The starting design is a 117-residue nanobody modelled against a DUF7674 domain-containing protein from Spirosoma. All structures and binding outcomes described here are computed predictions, not measurements.

Target sequence: MRTTIDQTNLRQLLAEQIPEAAATFKALPGGTSVFVTLHKLCEVTSVLAHQNRFRAVKHCLLAAEDLLLHAEPRISNAVCSVYVFQLSRLLDKRDARAEVIHYLLPKALRAEYRRQITSCLP

Starting nanobody: QVQLQESGGGLVQPGGSLRLSCAASGFISDDNFPRWYRQAPGEEREFVAFIIESLGAINYADSVKGRFTISRDNGKNTLYLQMNSLKPEDTAVYFCVAGQPGGGESWGQGTQVTVSS

Predicted structure:
Amino acid sequence: MRTTIDQTNLRQLLAEQIPEAAATFKALPGGTSVFVTLHKLCEVTSVLAHQNRFRAVKHCLLAAEDLLLHAEPRISNAVCSVYVFQLSRLLDKRDARAEVIHYLLPKALRAEYRRQITSCLP
Amino acid sequence: QVQLQESGGGLVQPGGSLRLSCAASGFISDDNFPRWYRQAPGEEREFVAFIIESLGAINYADSVKGRFTISRDNGKNTLYLQMNSLKPEDTAVYFCVAGQPGGGESWGQGTQVTVSS
Repeated sequence: MRTTIDQTNLRQLLAEQIPEAAATFKALPGGTSVFVTLHKLCEVTSVLAHQNRFRAVKHCLLAAEDLLLHAEPRISNAVCSVYVFQLSRLLDKRDARAEVIHYLLPKALRAEYRRQITSCLP
Repeated sequence: QVQLQESGGGLVQPGGSLRLSCAASGFISDDNFPRWYRQAPGEEREFVAFIIESLGAINYADSVKGRFTISRDNGKNTLYLQMNSLKPEDTAVYFCVAGQPGGGESWGQGTQVTVSS
């Protein structure tokens, strides 16, 4: 099951791994694209961070890490191109919340973030 | 609404120590994201330290690492900042900050720390 994370089970997996946002992911229509779903995950991460719910933020980051490492290529690629890309706007801020998220980043997500910011160097 | 009041500031010589306290009017937990900021004259407010005990997440601005220690008293709604080896560049008004249940943030009035010979 875990090696076959695809569009049909993505929403349920996220709801299970992120209890604090389970209702949000369960409310997404059946057939919601991987792209839209991961955009929603980033929105949820941002909202929870602004609410100072950092245990829930860690659950979001760990769920994204799991998808990056174990989901089918379409989903793992979207973690990079949608989730990490959008999350970088939050990570690049000079404030205490950004510092917490940097501290909490799991290893693979951290590596992907670093890859993205260095690919924009002159 | 959580109200915050800092104390423990003062005039101290370089190399000295101060302990700042922040008393909250209500319960402070990790969900309030308790932290310290400071503001020197003519400068923007600067992050100093945060503490999220349940996650083991305690971190500091690079300029104070190894010299300052943030802590809290779980039973007393108090946030602390122990400041050792103080330098003239630590001179600032120090603020404690905590989130409100309805959103937004509460800031204390600030306490002045002056490090001078």

Residues are numbered sequentially along each chain, without an antibody numbering scheme. The nanobody sits on a largely helical surface. Its F33, in CDR1, and F50, I52, L55 and A57, in CDR2, cover a patch that includes target F54, A96, V100, Y103 and L104, with framework residues Y37 and F47 alongside. Binder S54 hydrogen-bonds to target R55, while binder R35 and E105 lie by target R97.

## Candidate 1: S54D

S54D replaces the CDR2 serine that hydrogen-bonds to target R55. In the predictions, the mutation seems inconsequential for binding, and it is not kept. The aspartate forms a salt bridge with R55, whose benefit may be offset by the cost of desolvating the charges.

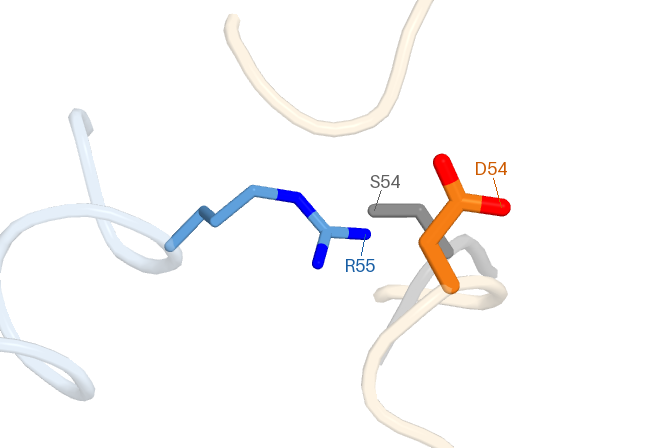
S54D beside target R55, with the old side chain in gray, the new one in orange and the target in blue. In every panel, a dashed line is a polar contact in that particular model; only those that persist from model to model count as bonds in the text.

## Candidate 2: F33L+G99S+G103L

Binder F33 rests against target N52, F54, A96, R97 and V100; in CDR3, G99 grazes target N52 and G103 has no lasting contact. F33L+G99S+G103L is expected to lower affinity and is set aside. The variant cannot be placed reliably, and no single mutation can be blamed.

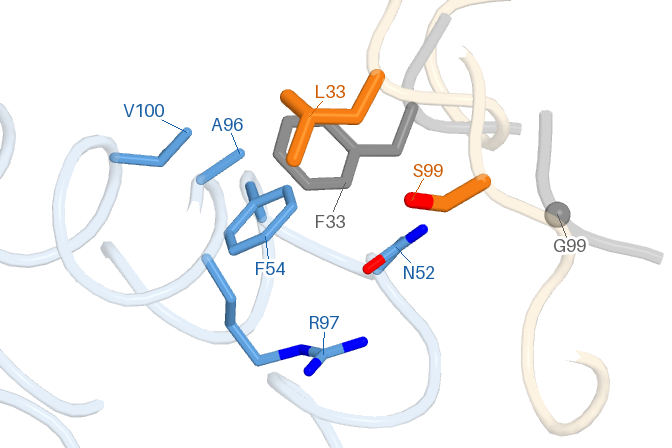
F33L and G99S with target N52, F54, A96, R97 and V100.

## Candidate 3: S54D+G99S+E105D

These mutations alter the serine bonded to target R55, the glycine near target N52 and the glutamate salt-bridged to target R97. The binder bearing them is predicted to stick better than the baseline, and replaces it. Binder S99 hydrogen-bonds to N52 and R97, while D105 only brushes R97. Backbone hydrogen bonds link binder D54 to R55 and binder D31 to N52. The new polar network may outweigh the lost salt bridge, although the credit cannot be divided.

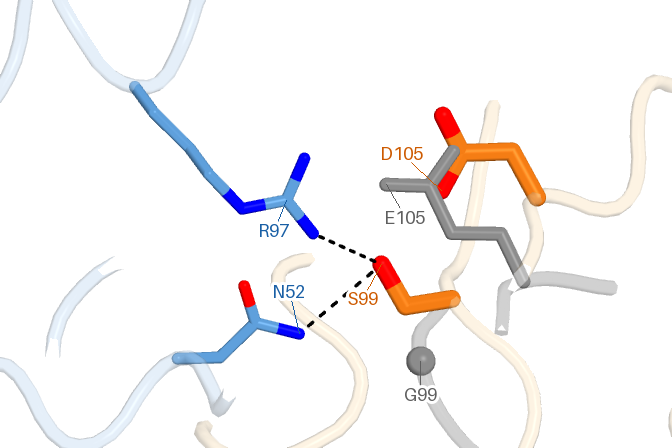
G99S and E105D with target N52 and R97.

## Candidate 4: G102N

G102N adds a side chain at a CDR3 position with no persistent target contact. The variant is modelled as equivalent to the baseline and is not retained. The asparagine likewise finds no steady partner, which probably explains the indifference.

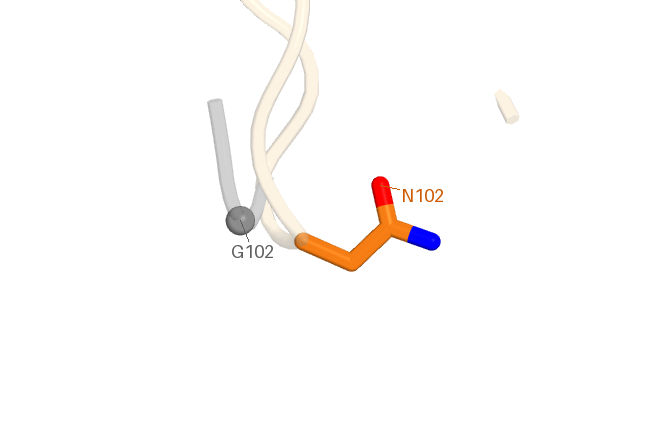
G102N, with no target residue near enough to be drawn.

## Candidate 5: F50H

Binder F50 lies against target E99, V100 and Y103. Placed in the baseline, F50H seems highly unfavorable to predicted binding and is dropped. No dependable pose emerges; a smaller, more polar ring presumably covers the valine and tyrosine poorly.

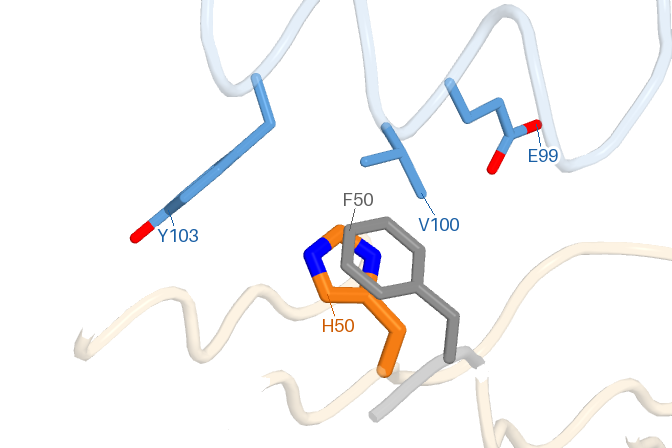
F50H with target E99, V100 and Y103.

## Candidate 6: S99R

S99R replaces the serine bonded to target N52 and R97. It is expected to lower affinity sharply, so serine stays. The variant's placement is uncertain, but arginine plausibly crowds the site and brings positive charge against R97.

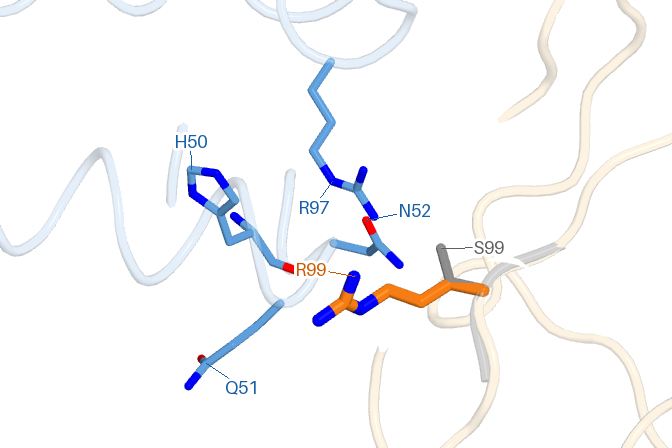
S99R laid onto the earlier design's pose, with target H50, Q51, N52 and R97.

## Candidate 7: F33L+F50L+D54T

This candidate changes both phenylalanines that meet target V100, together with the aspartate bonded to target R55. The binder is predicted to stick far worse than the baseline, which stands. Its T54 keeps the backbone hydrogen bond, but L33 retains only target N52 and F54, L50 retains only target V100, and Y37 leaves target A96. Thinner hydrophobic packing is a likely cause, apparently unrepaired by new bonds between binder G102 and target H50.

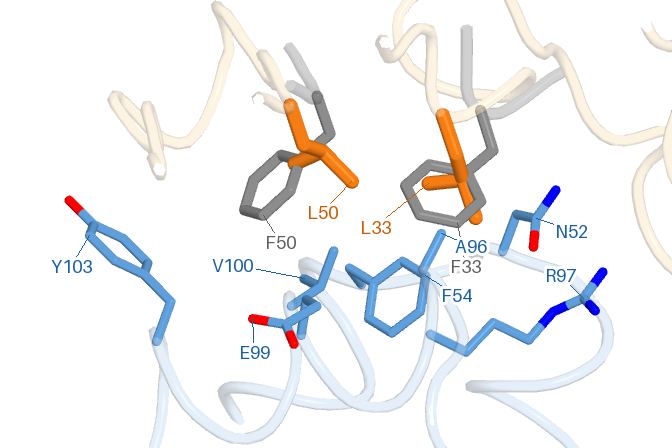
F33L and F50L with target N52, F54, A96, R97, E99, V100 and Y103.

## Candidate 8: F33K+F50L+G56S

The same phenylalanines change here, along with binder G56, which skims target Y103. The variant is modelled as a severely compromised binder and is discarded. It has no well-defined pose. Burying lysine and losing aromatic surface could both be costly, but their effects are not separated.

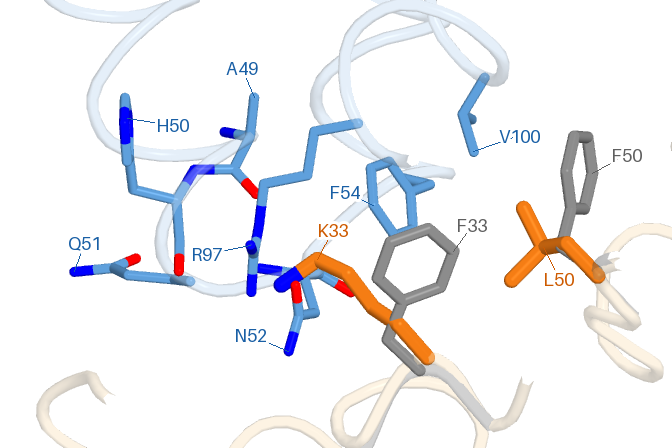
F33K and F50L laid onto the earlier design's pose, with target residues including N52, F54, R97 and V100.

## Candidate 9: D105N

D105N neutralizes a binder residue in marginal contact with target R97. It seems strongly unfavorable to computed binding, so aspartate remains. The variant cannot be positioned with confidence, and so light a contact does not explain the loss. Longer-range attraction to R97 may matter.

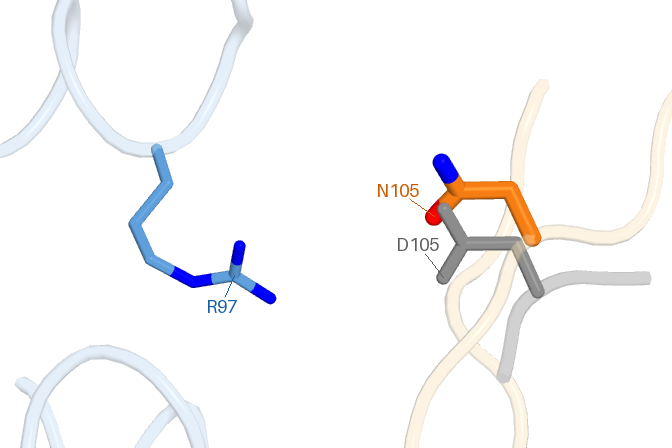
D105N with target R97.

## Candidate 10: R35M

Binder R35, in CDR1, lies close to the similarly charged target R97. R35M is expected to raise affinity and joins the baseline. Methionine settles against target A96, which binder Y37 and F47 release. In CDR3, S99 and Q100 gain backbone hydrogen bonds to target N52 and R97 respectively, and P101 meets target Q51. Exchanging charge repulsion for nonpolar contact probably accounts for the gain.

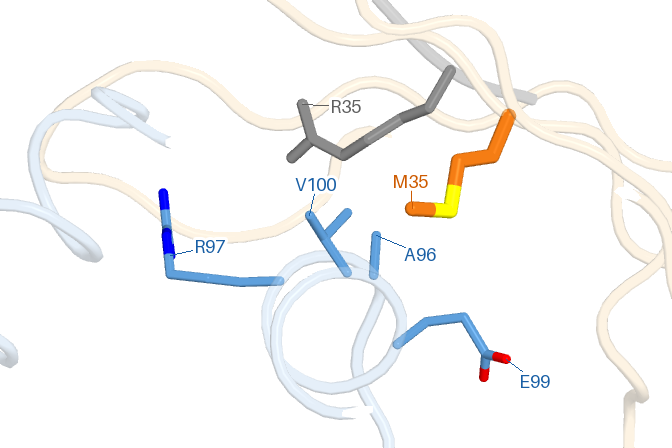
R35M with target A96, R97, E99 and V100.

## Candidate 11: L55Q

Binder L55 nestles among target F54, R55 and L104. With L55Q, the binder is predicted to stick far worse than the baseline, and leucine is kept. No reliable pose is found, but a polar amide would be poorly suited to these largely hydrophobic neighbors.

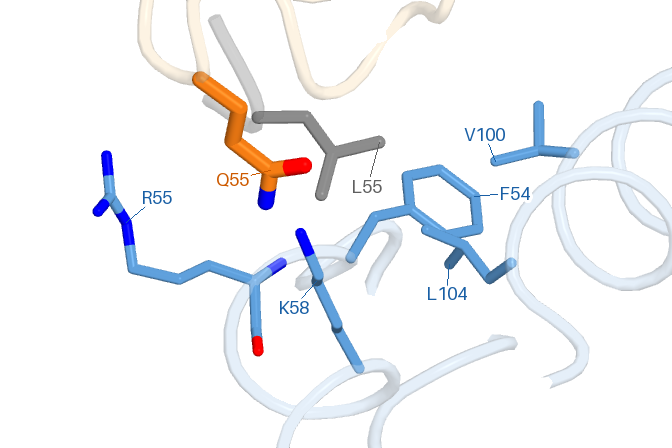
L55Q laid onto the earlier design's pose, with target F54, R55, K58, V100 and L104.

## Candidate 12: F33L

F33L now appears alone, replacing the ring that touches target N52, F54, A96, R97 and V100. The variant is modelled as an improved binder and becomes the baseline. Leucine preserves all these contacts, while binder S99 and P101 gain contacts with target N52, and binder G102 gains a backbone hydrogen bond to target H50. The smaller side chain may let CDR3 settle more closely. The earlier losses involving F33L may therefore reflect its companion mutations or a background that still had R35.

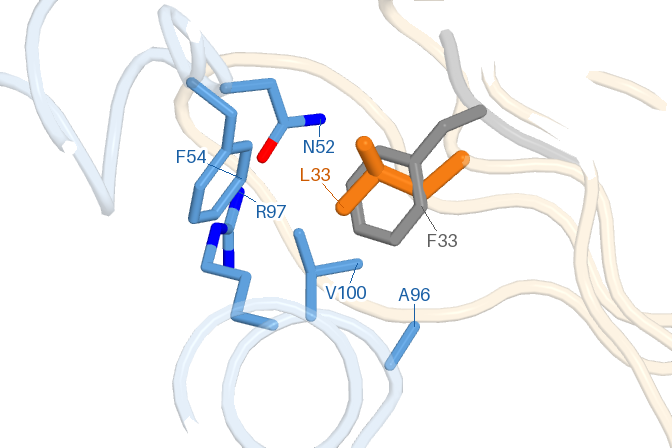
F33L with target N52, F54, A96, R97 and V100.

## Candidate 13: G102N

G102N returns with the glycine's backbone now bonded to target H50. It again seems inconsequential for predicted binding and is not adopted. Asparagine keeps the backbone-to-backbone bond and touches target Q51, but the other bond to H50 is lost, suggesting an even trade.

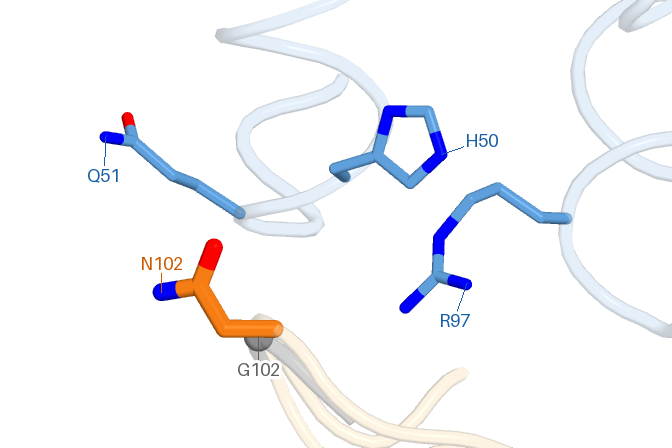
G102N with target H50, Q51 and R97.

## Candidate 14: G102A

G102A adds a methyl group to the same glycine beside target H50. It is expected to leave affinity intact, and the baseline is unchanged. The bond between backbones survives, probably because it needs no particular side chain.

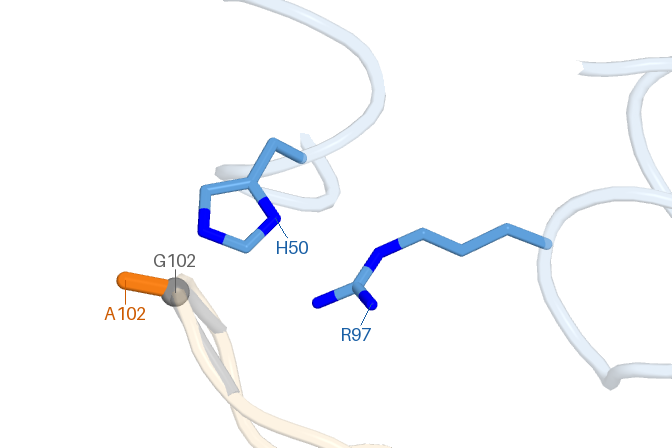
G102A with target H50 and R97.

## Candidate 15: F50Y

F50Y adds a hydroxyl to the ring lying on target E99, V100 and Y103. This binder is predicted to stick worse than the baseline and is not kept. Tyrosine retains V100 and Y103 but leaves E99, which hydrogen-bonds to binder Y37 instead. Other contacts around Y103 shift too, suggesting that the hydroxyl forces a less favorable fit.

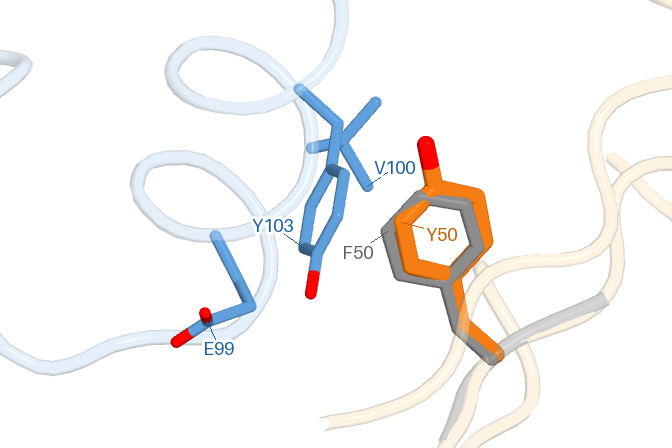
F50Y with target E99, V100 and Y103.

## Candidate 16: L33I

L33I moves the branch point of the side chain seated among target N52, F54, A96, R97 and V100. The variant is modelled as a compromised binder, so leucine stays. Isoleucine misses V100, and CDR3 loses hydrogen bonds to target N52 and H50, though it gains another to R97. Shape appears to matter here as well as hydrophobicity.

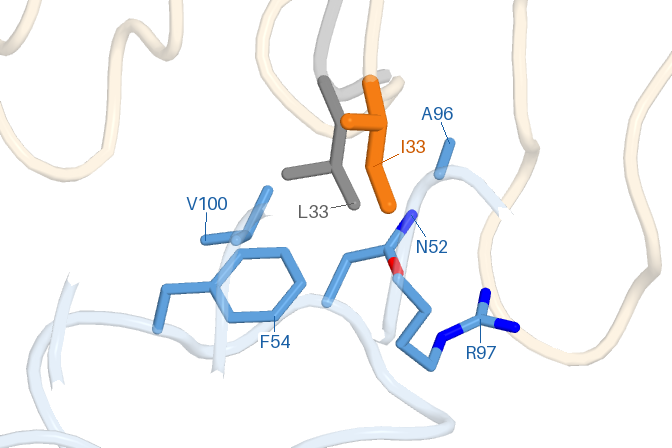
L33I with target N52, F54, A96, R97 and V100.

## Candidate 17: L33F+L55F+D105E

Binder L33 occupies the site just described, L55 touches target F54, R55 and L104, and D105 now bonds to the backbone of target A96. Together, L33F+L55F+D105E seems very unfavorable to predicted binding and is rejected. Binder E105 keeps its bond, but F33 touches only target F54, which binder F55 no longer reaches. The combined bulk may prevent close seating.

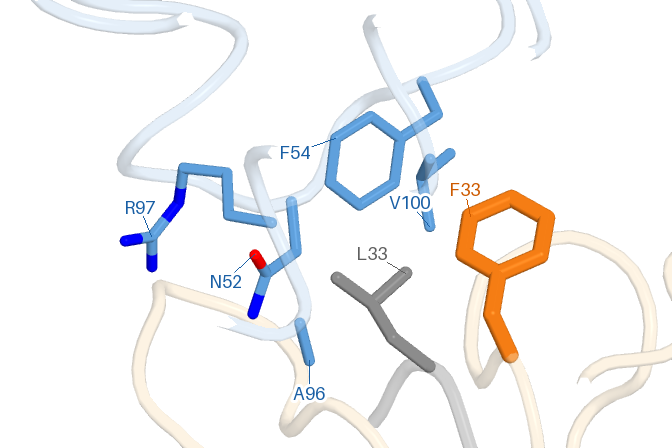
L33F with target N52, F54, A96, R97 and V100.

## Candidate 18: Q100N

Q100N shortens a CDR3 residue with a backbone hydrogen bond to target R97. It is expected to leave affinity about the same and is not carried forward. The bond persists, suggesting that side-chain length matters little here.

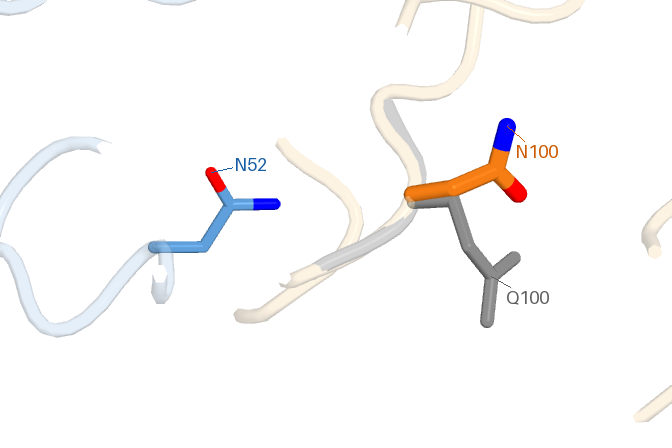
Q100N with target N52.

## Candidate 19: F50W

F50W enlarges the ring that contacts target E99, V100 and Y103. The binder bearing it is predicted to stick worse than the baseline, and phenylalanine remains. Tryptophan touches only Y103, and binder L33 also loses V100, as though the larger ring props the surfaces apart.

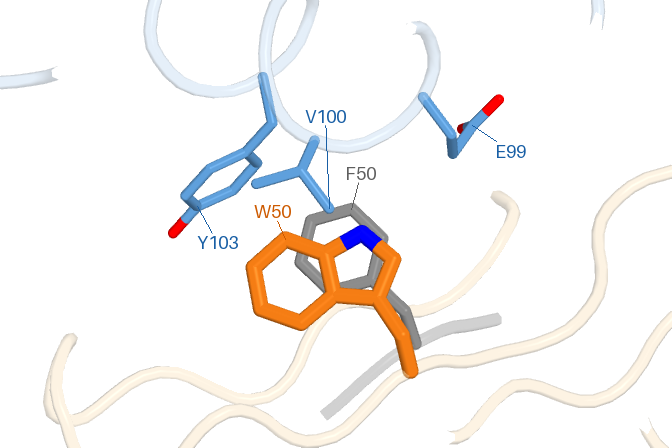
F50W with target E99, V100 and Y103.

## The resulting design

The best design is candidate 12, which carries F33L+R35M+S54D+G99S+E105D. It is predicted to bind far better than the start, with a confidently modelled interface.

Final nanobody: QVQLQESGGGLVQPGGSLRLSCAASGFISDDNLPMWYRQAPGEEREFVAFIIEDLGAINYADSVKGRFTISRDNGKNTLYLQMNSLKPEDTAVYFCVASQPGGGDSWGQGTQVTVSS

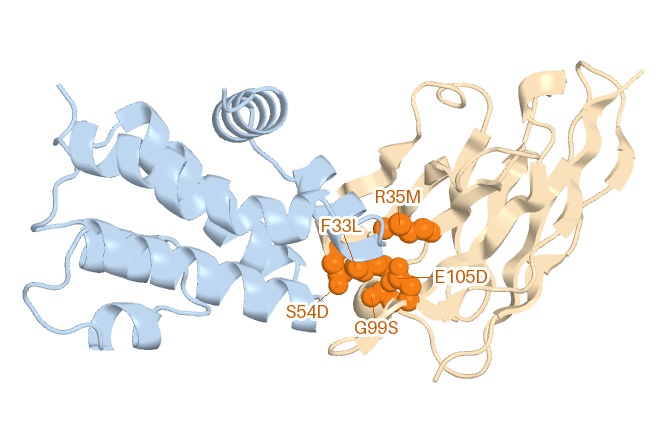
The final complex, with the target in pale blue, the binder in pale orange and side chains that differ from the start as orange spheres.

The predictions favor a closely fitted hydrophobic center. At binder position 33, leucine does better than phenylalanine or isoleucine when M35 is present. Position 50 prefers phenylalanine against target E99, V100 and Y103, and position 55 is well served by leucine against target F54 and L104. At position 35, uncharged methionine suits target A96 and avoids placing an arginine near target R97.

Around this center, the predictions favor a small hydrogen-bonding residue, serine, at binder position 99 beside target N52, and a negative charge at position 105. Binder positions 54, 100 and 102, whose final contacts are backbone hydrogen bonds, tolerate the single substitutions tried. The changes to avoid are added polarity or bulk in the hydrophobic center, positive charge near target R97, and neutralization of binder D105.